Side-chain replacements in a minibinder against a bacterial DUF2344 domain-containing protein

This site on the DUF2344 domain-containing protein mixes exposed nonpolar side chains with charges of both signs, spread over helices, strands and loops. A binder must cover the greasy parts while finding partners for the polar groups it shields from water. The starting design is a 65-residue minibinder with two helices joined by an acidic loop. All structures and binding outcomes here come from computation, and none has been measured.

Target sequence: MPKHRLAFSKADTAKFISHLDLMRTFQRSFLRAGIAIKHTEGFNPHAFVSIPLPLSVGFSSGCEVLECQVLDTPLDQVPAKMNAALPAGITIQRCYEAVRPVKELCYVNYIVTLEYEAGAPFGAESAIRDLLARDCLVMTKRSKKAKSGFTEVDLIPLIARATVEERRDTIALDLVLRAQNPGLNPELVVAAIREHCPDAAPDFVIFHRRAVLDGQFQTWE

Starting binder: QDEDEEEEEEEIEEDLEIFKSLLRYLEDKLNGDDDYDDDDDDEYSEEQILYHLMQFFRLIQRRYQ

The two are predicted to dock like this:
Amino acid sequence: MPKHRLAFSKADTAKFISHLDLMRTFQRSFLRAGIAIKHTEGFNPHAFVSIPLPLSVGFSSGCEVLECQVLDTPLDQVPAKMNAALPAGITIQRCYEAVRPVKELCYVNYIVTLEYEAGAPFGAESAIRDLLARDCLVMTKRSKKAKSGFTEVDLIPLIARATVEERRDTIALDLVLRAQNPGLNPELVVAAIREHCPDAAPDFVIFHRRAVLDGQFQTWE
Amino acid sequence: QDEDEEEEEEEIEEDLEIFKSLLRYLEDKLNGDDDYDDDDDDEYSEEQILYHLMQFFRLIQRRYQ
């Protein structure tokens, strides 16, 4: 029996729905939409859904993927039925048979917008560009497995591309980051900016996942 | 005008449900009980909790202004 994927967007206030609540929302929405999907086996079966690359709370995206197994409903009817049952800000774009394995999802393209209440500081664009152009950029992150509770990560090998562009009151980062093995969350890039370029530290940050990419930097689907 | 008030009330109710979702997530992060497989901290500091709340309320403020 083939697996299926729902491509969806997550935007507006819905970007704050947690991963666990998002999965519960999908499970309830399949039921409300009258779409039969495969259930988990074992002691307490429930509708089986998975999200292979979870989105951080507060991020928007136009390229999310949910995996499930649709049993009876024609796949071309799934988006309209689900969109009638889903909350505002979560929109199914299409439903399709899962062919490419998730392991081929190698990179994520993020647009990270740095906002400044007093406008972008003079020299901030150059300082951030120089930071991301270093040979090495080591950051500390929490790790339960590490003896000290922390581990060090060099960000530079995990950044495939970084373009920095100042706009009127913002600085836009167009980042292509490793998706997995290991992945790099763009929040750690912003943390590096705050630590190393405090004069360029943003007041607010908007994170948007623009695309998921394979190892050849082509759209993964 | 009555339609505008009803639409605003529905948006507020939806935003409240989303706020509850965020609070559950932040509570789990504050206590370190996150079963979620990500590379971030298992536990958030109070400053990180406040940051996420400020981001949500800033979006709400822009939406209703």

Each mutant is made from the current lead, the best design up to that point, and compared with it. Replacements are always in the binder, and target residues are marked as such.

1. F56->Y adds a hydroxyl to a helix 2 ring that rests on target F16. The mutant scores level with the starting design, which remains the current lead. Y56 still lies against target F16, suggesting that either ring can serve. New hydrogen bonds from binder D40 to target S56 and N185 bring no net benefit.

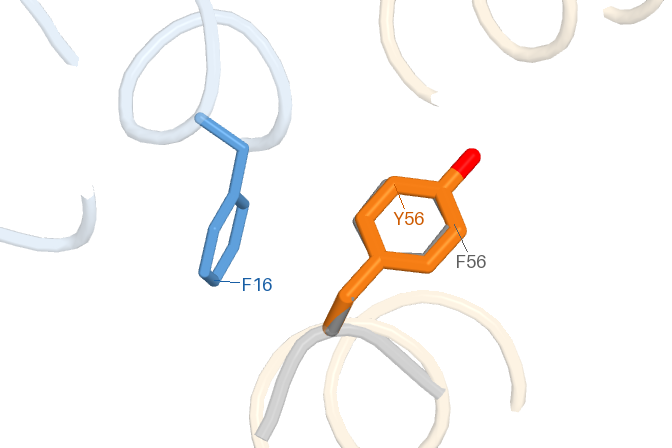
F56->Y beside target F16, with the old side chain gray, the new one orange and target residues blue, as in all close-ups. Here and below, any dashes link polar atoms that lie close in one sampled model; the text counts only contacts that most of the models share.

2. D42->E lengthens a loop acid that lies against target K144. Predicted binding is essentially unchanged, and the replacement is not kept. E42 only brushes target R142, while binder D41 takes over the K144 contact, which may compensate. The salt bridge from binder R62 to target E115 disappears without evident net cost.

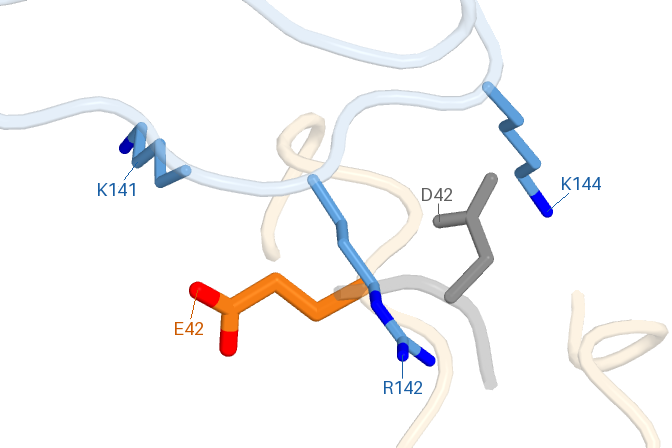
D42->E with target K141, R142 and K144.

3. D39->E alters a loop residue whose backbone hydrogen-bonds to target K141, and L59->Y enlarges a helix 2 residue nestled against target D12, T13 and F16. This pair scores below the current lead. No reliable pose emerges, so contacts cannot explain the loss or assign it to either replacement.

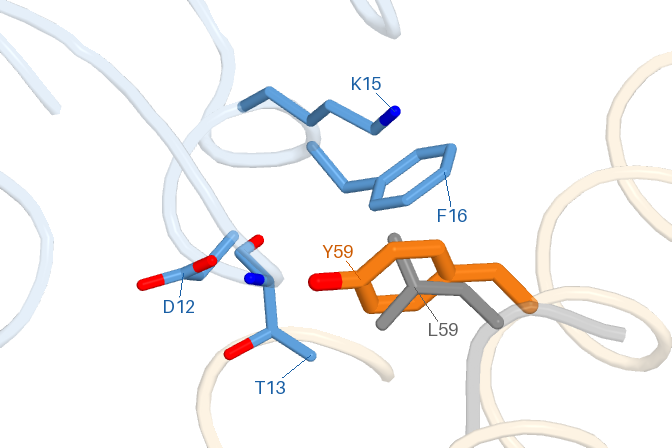
L59->Y with target D12, T13, K15 and F16.

4. S21->Y, D41->W and F56->Y are combined. S21, in helix 1, hydrogen-bonds to target D21 and the backbone of target S18; D41 grazes target R142; F56 rests on target F16. The mutant is predicted to bind far more weakly, and its placement is uncertain. Since F56->Y alone is neutral, suspicion falls on the two bulkier replacements, particularly the ring that displaces a small hydrogen-bonding serine.

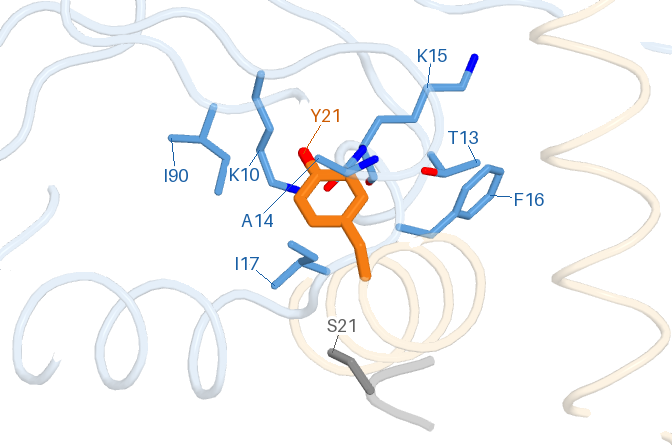
S21->Y, with the mutant laid onto the earlier design's pose, among target residues including T13, F16 and I17.

5. R58->K accompanies L59->Y in helix 2. R58 forms a salt bridge with target E115 and leans on target F204, while L59 meets target D12, T13 and F16. The result scores below the current lead, again without a dependable pose. L59->Y, shared with mutant 3, is a plausible but unproven cause.

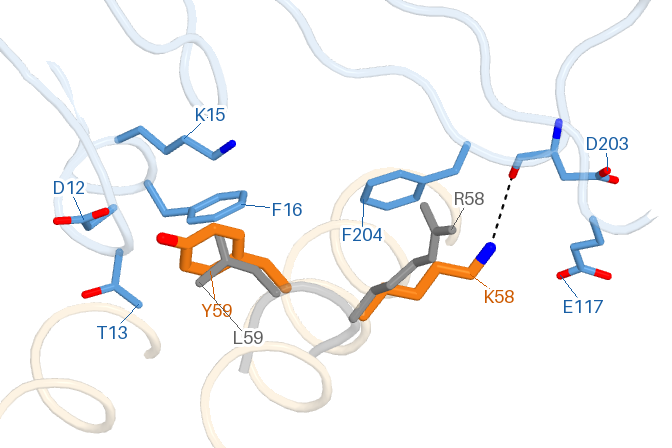
R58->K and L59->Y with target residues including D12, T13, F16 and F204.

6. M54->K places a charge at a helix 2 position that has no lasting contact with the target. The mutant is predicted to bind more tightly and becomes the current lead. K54 merely skims target F204, so direct contact explains little. Lysine may suit an exposed position better than methionine, or offset some of the binder's negative charge.

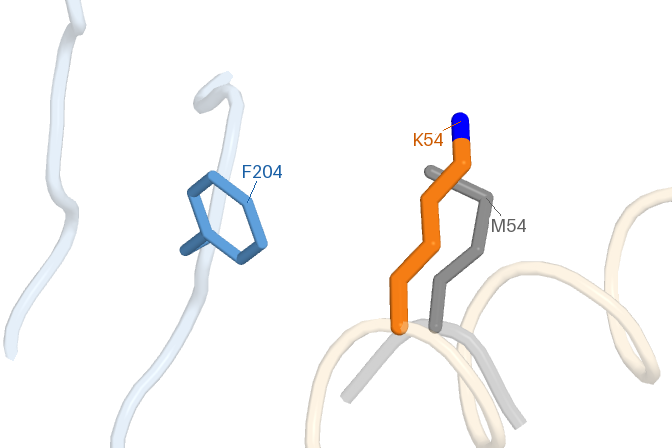
M54->K beside target F204.

7. D39->Y, D42->Q and L59->Y are introduced together. The D39 backbone bonds to target K141, D42 lies along target S143 and K144 and bonds to the latter's backbone, and L59 touches target D12 and T13. The combination scores below the current lead. Y39 moves to target P54, Q42 scarcely reaches target R142, and Y59 contacts target D12, K15 and F16, hydrogen-bonding to K15. Lost loop bonds may outweigh these gains, although tyrosine at 59 is also common to three weaker-scoring mutants.

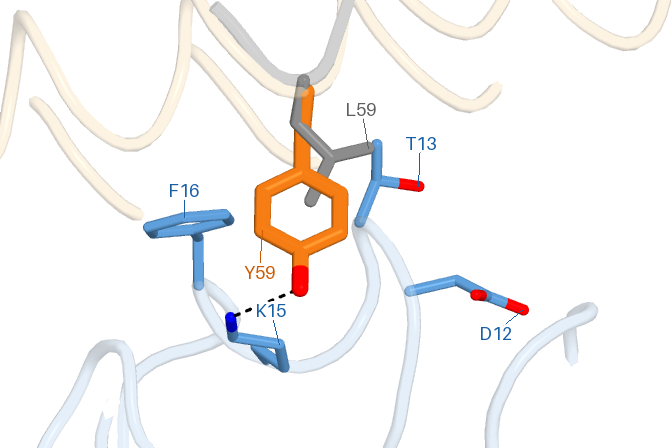
L59->Y with target D12, T13, K15 and F16.

8. S21->K exchanges the serine bonded to target S18 and D21 for a long cation. Predicted binding weakens. Despite its complementary charge, K21 hardly touches target D21, and binder R24 loses its salt bridge to that aspartate. This single replacement suggests that the spot needs a short hydroxyl side chain more than another positive charge.

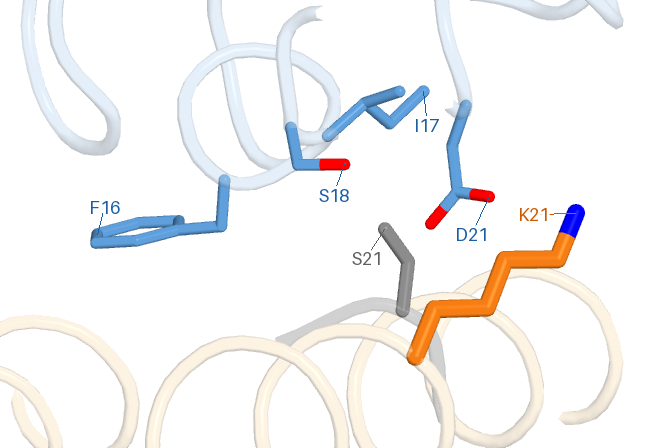
S21->K with target F16, I17, S18 and D21.

9. S21->N changes the same hydrogen-bonding serine, and Y25->F removes the hydroxyl from a helix 1 ring lying on target S18 and V57. The current lead scores above this mutant. F25 retains both contacts, whereas N21 touches target D21 but forms neither of the serine's hydrogen bonds. Binder D42 also loses its bond to the target K144 backbone. Position 21 is the likelier cause, consistent with mutants 4 and 8.

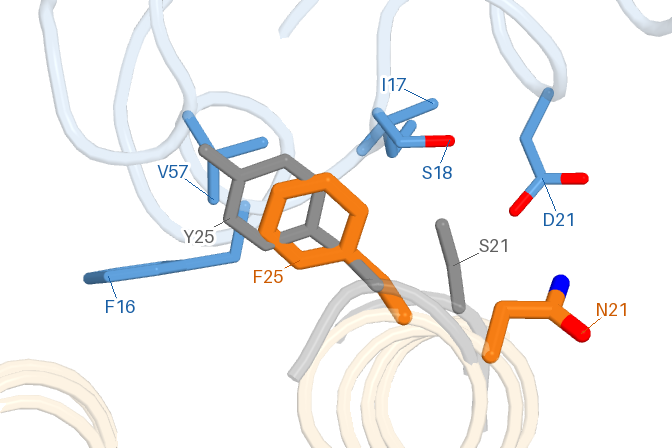
S21->N and Y25->F with target S18, D21 and V57.

10. D38->P replaces a loop residue with no stable target contact, and H52->K a helix 2 residue only loosely near target F16, V57 and E187. The pair scores above the current lead, and both are carried forward. K52 forms a salt bridge with target E187 and a hydrogen bond to the target V57 backbone, while P38 just grazes target K141. The lysine's reach and charge offer the clearest explanation, though proline may also help by stiffening the loop.

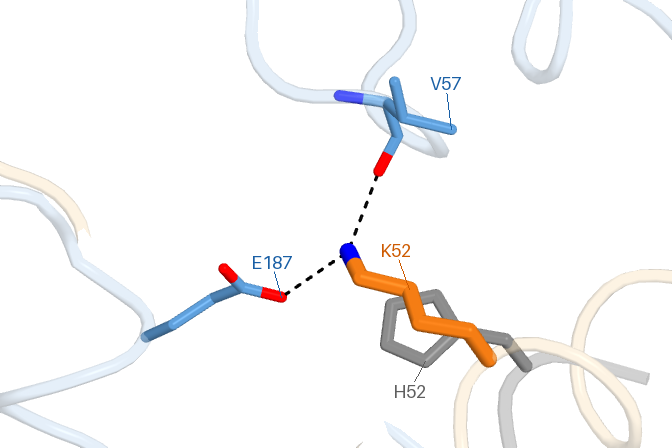
H52->K with target V57 and E187.

11. Y51->F and Q55->N trim two helix 2 residues that hydrogen-bond to the backbone of target V205; Q55 also contacts target F16. The mutant is predicted to bind more weakly. N55 preserves both interactions, but F51, lying against target R194, D203 and F204, cannot make the tyrosine's bond. The missing hydroxyl may matter more than new contacts, including a bond from binder K54 to the target D203 backbone.

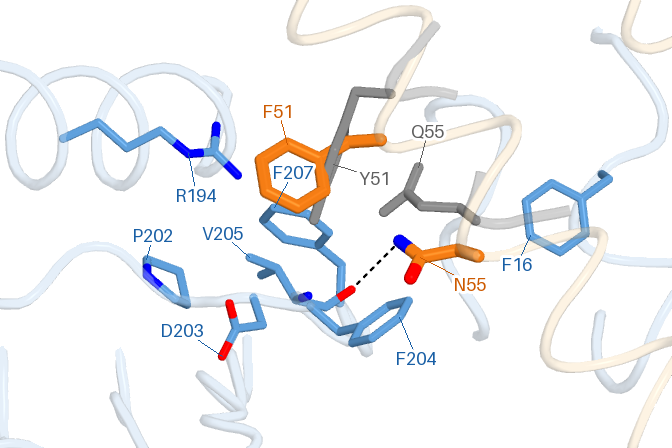
Y51->F and Q55->N with target F16, R194, D203, F204 and V205.

12. Y36->F and E43->D both lie in the loop, where Y36 rests on target H19 and P54, and E43 brushes target R142 and K144. Together they score below the current lead. F36 shifts to target L20, and D43 settles against target R142. The hydroxyl may help position the ring near the histidine, but the two effects are not separated.

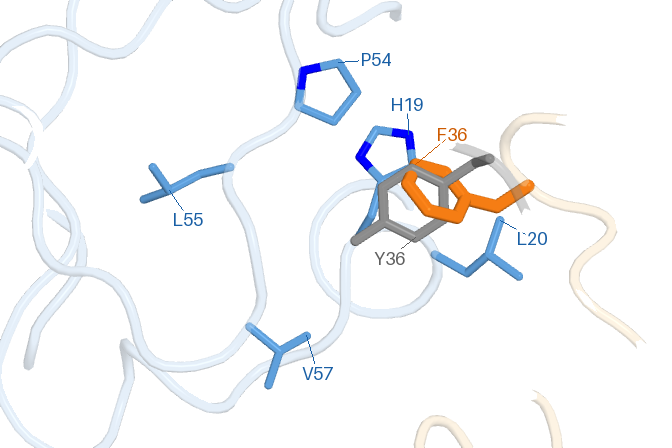
Y36->F with target H19, L20 and P54.

13. E14->Q neutralizes a helix 1 residue at the edge of target A88, and S45->I enlarges one that skims target R142. Weaker binding is predicted. The binder shifts on the target, Q14 bonds to the target A88 backbone, and binder Y44 meets target L188 and A191, while I45 remains peripheral. These added contacts do not explain the decline.

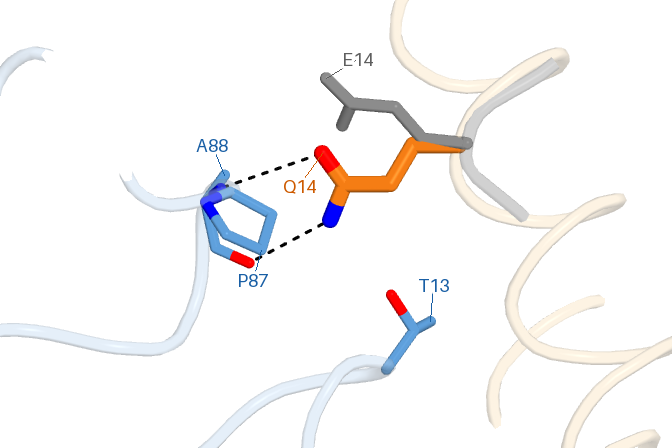
E14->Q with target T13, P87 and A88.

14. D41->E, F56->L and R62->E alter residues that, respectively, graze target K141 and R142, rest on target F16, and lightly touch target E115. This mutant scores far below the current lead. E41 gains a salt bridge with target K145 and L56 contacts target T13 and F16, but E62 has no stable partner. Binder S21 loses a hydrogen bond to target S18, and binder Y36 leaves target H19. Repulsion near target E115 and loss of the aromatic ring are both plausible contributors.

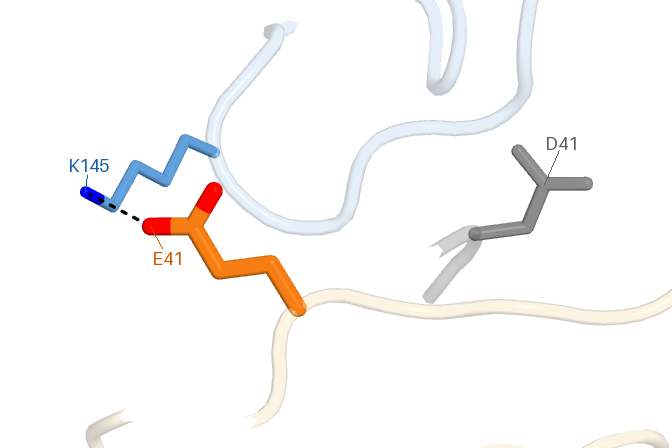
D41->E with target K145, the old binder laid onto the new pose.

15. Y25->L removes the ring lying on target S18 and V57, and K52->Q removes the charge paired with target E187. Predicted binding is much weaker. Q52 keeps the bond to the target V57 backbone but lacks the salt bridge, and L25 barely reaches target S18. The pose shifts, with binder S21 losing contacts to target S18 and D21, and binder L22 leaving target F16. Weakening both helices' hold around target V57 probably unseats the binder.

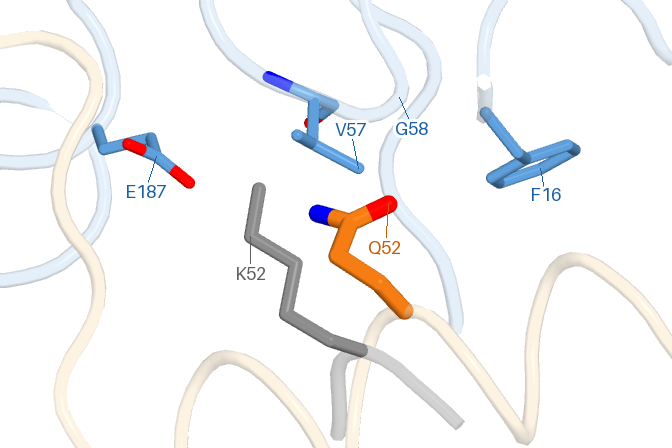
K52->Q with target F16, V57, G58 and E187.

16. D37->S, E43->I and R58->H are made together. D37 brushes target S56 and N185, E43 brushes target R142 and K144, and R58 pairs with target E115 while leaning on target F204. The mutant scores above the current lead and takes its place. S37 has no lasting contact, I43 lies against target R142, and H58 retains target F204 without the salt bridge. Binder D33 pairs with target K144, and binder Y51 bonds to target R194. Thinning the loop's crowded acids may help, although no replacement can be credited alone.

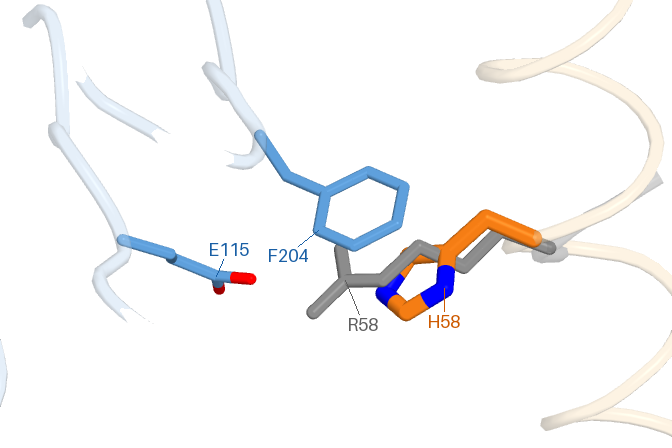
R58->H with target E115 and F204.

17. I18->V shortens a helix 1 residue set against target T13, F16 and I17, and R63->K changes a helix 2 residue hydrogen-bonded to target T13. Tighter binding is predicted, and both join the current lead. V18 keeps all three contacts, while K63 only skims target T13. Binder D42 and L59 gain contacts with target K144 and K15, respectively, but the salt bridge from binder D33 is lost. The contacts give no clear reason for the gain.

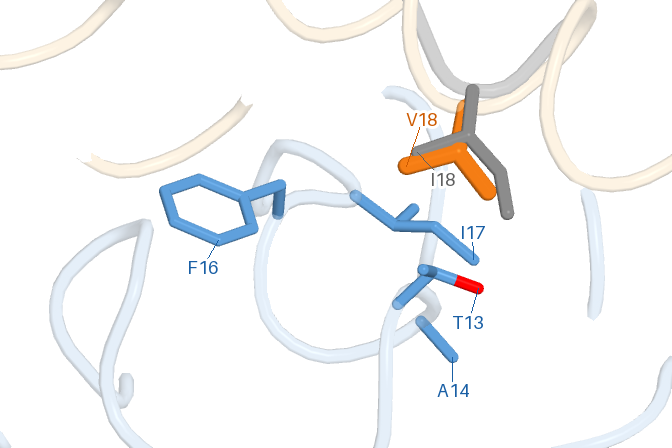
I18->V with target T13, A14, F16 and I17.

18. D15->R reverses the charge of a helix 1 residue hydrogen-bonded to target T13. It comes with Y36->R and D39->N, at loop positions that contact target H19 and L20, and target G183 and N185, respectively. The mutant falls far below the current lead in score. Neither arginine finds a stable partner, N39 only grazes target P54, and binder D41 lets go of target R142. The simultaneous loss of several attachment points probably accounts for the drop.

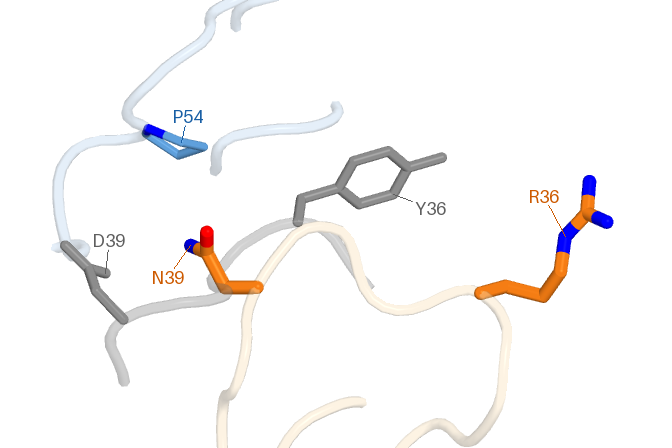
Y36->R and D39->N with target P54, the old binder laid onto the new pose.

The best design is mutant 17, carrying I18->V, D37->S, D38->P, E43->I, H52->K, M54->K, R58->H and R63->K. It scores far above the starting design, and its interface is predicted with confidence.

Final binder: QDEDEEEEEEEIEEDLEVFKSLLRYLEDKLNGDDDYSPDDDDIYSEEQILYKLKQFFHLIQRKYQ

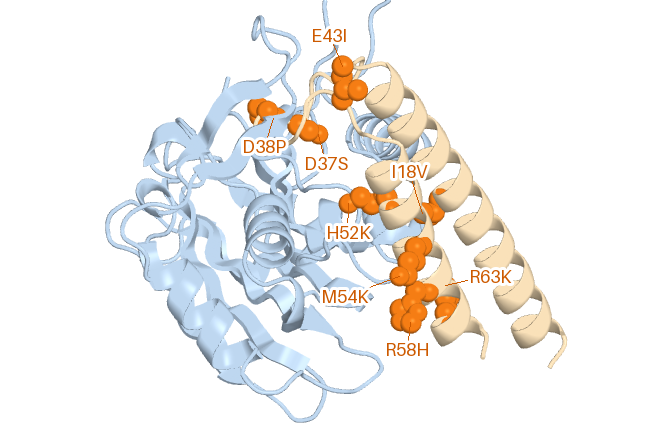
The final complex, with the target pale blue, the binder pale orange and side chains that differ from the start as orange spheres.

The predictions favor a nonpolar core around target F16, supplied by binder V18, L22 and an aromatic residue at 56, with leucine nearby at 59. Polar binder residues surround it: D15 bonds to target T13, the small S21 to target S18 and D21, and Q55 to the target V205 backbone. Binder R24, K52 and R62 supply positive charges for target D21, E187 and E115. Tyrosines are favored at 25 against target S18 and V57, at 36 against target H19 and L20, and at 51 against target R194. Binder K54 and H58 flank target F204, while D41 and D42 hold the target loop and strand from R142 to K144.

The clearest single-replacement evidence favors serine at 21 and lysine at 54; most other preferences are inferred from combinations or modelled contacts. The predictions argue against larger side chains at 21, tyrosine at 59, loss of the tyrosines at 25, 36 and 51, neutralizing 52, and charge reversal at 15 or 62. Extra peripheral contacts do not appear to compensate for disturbing these positions.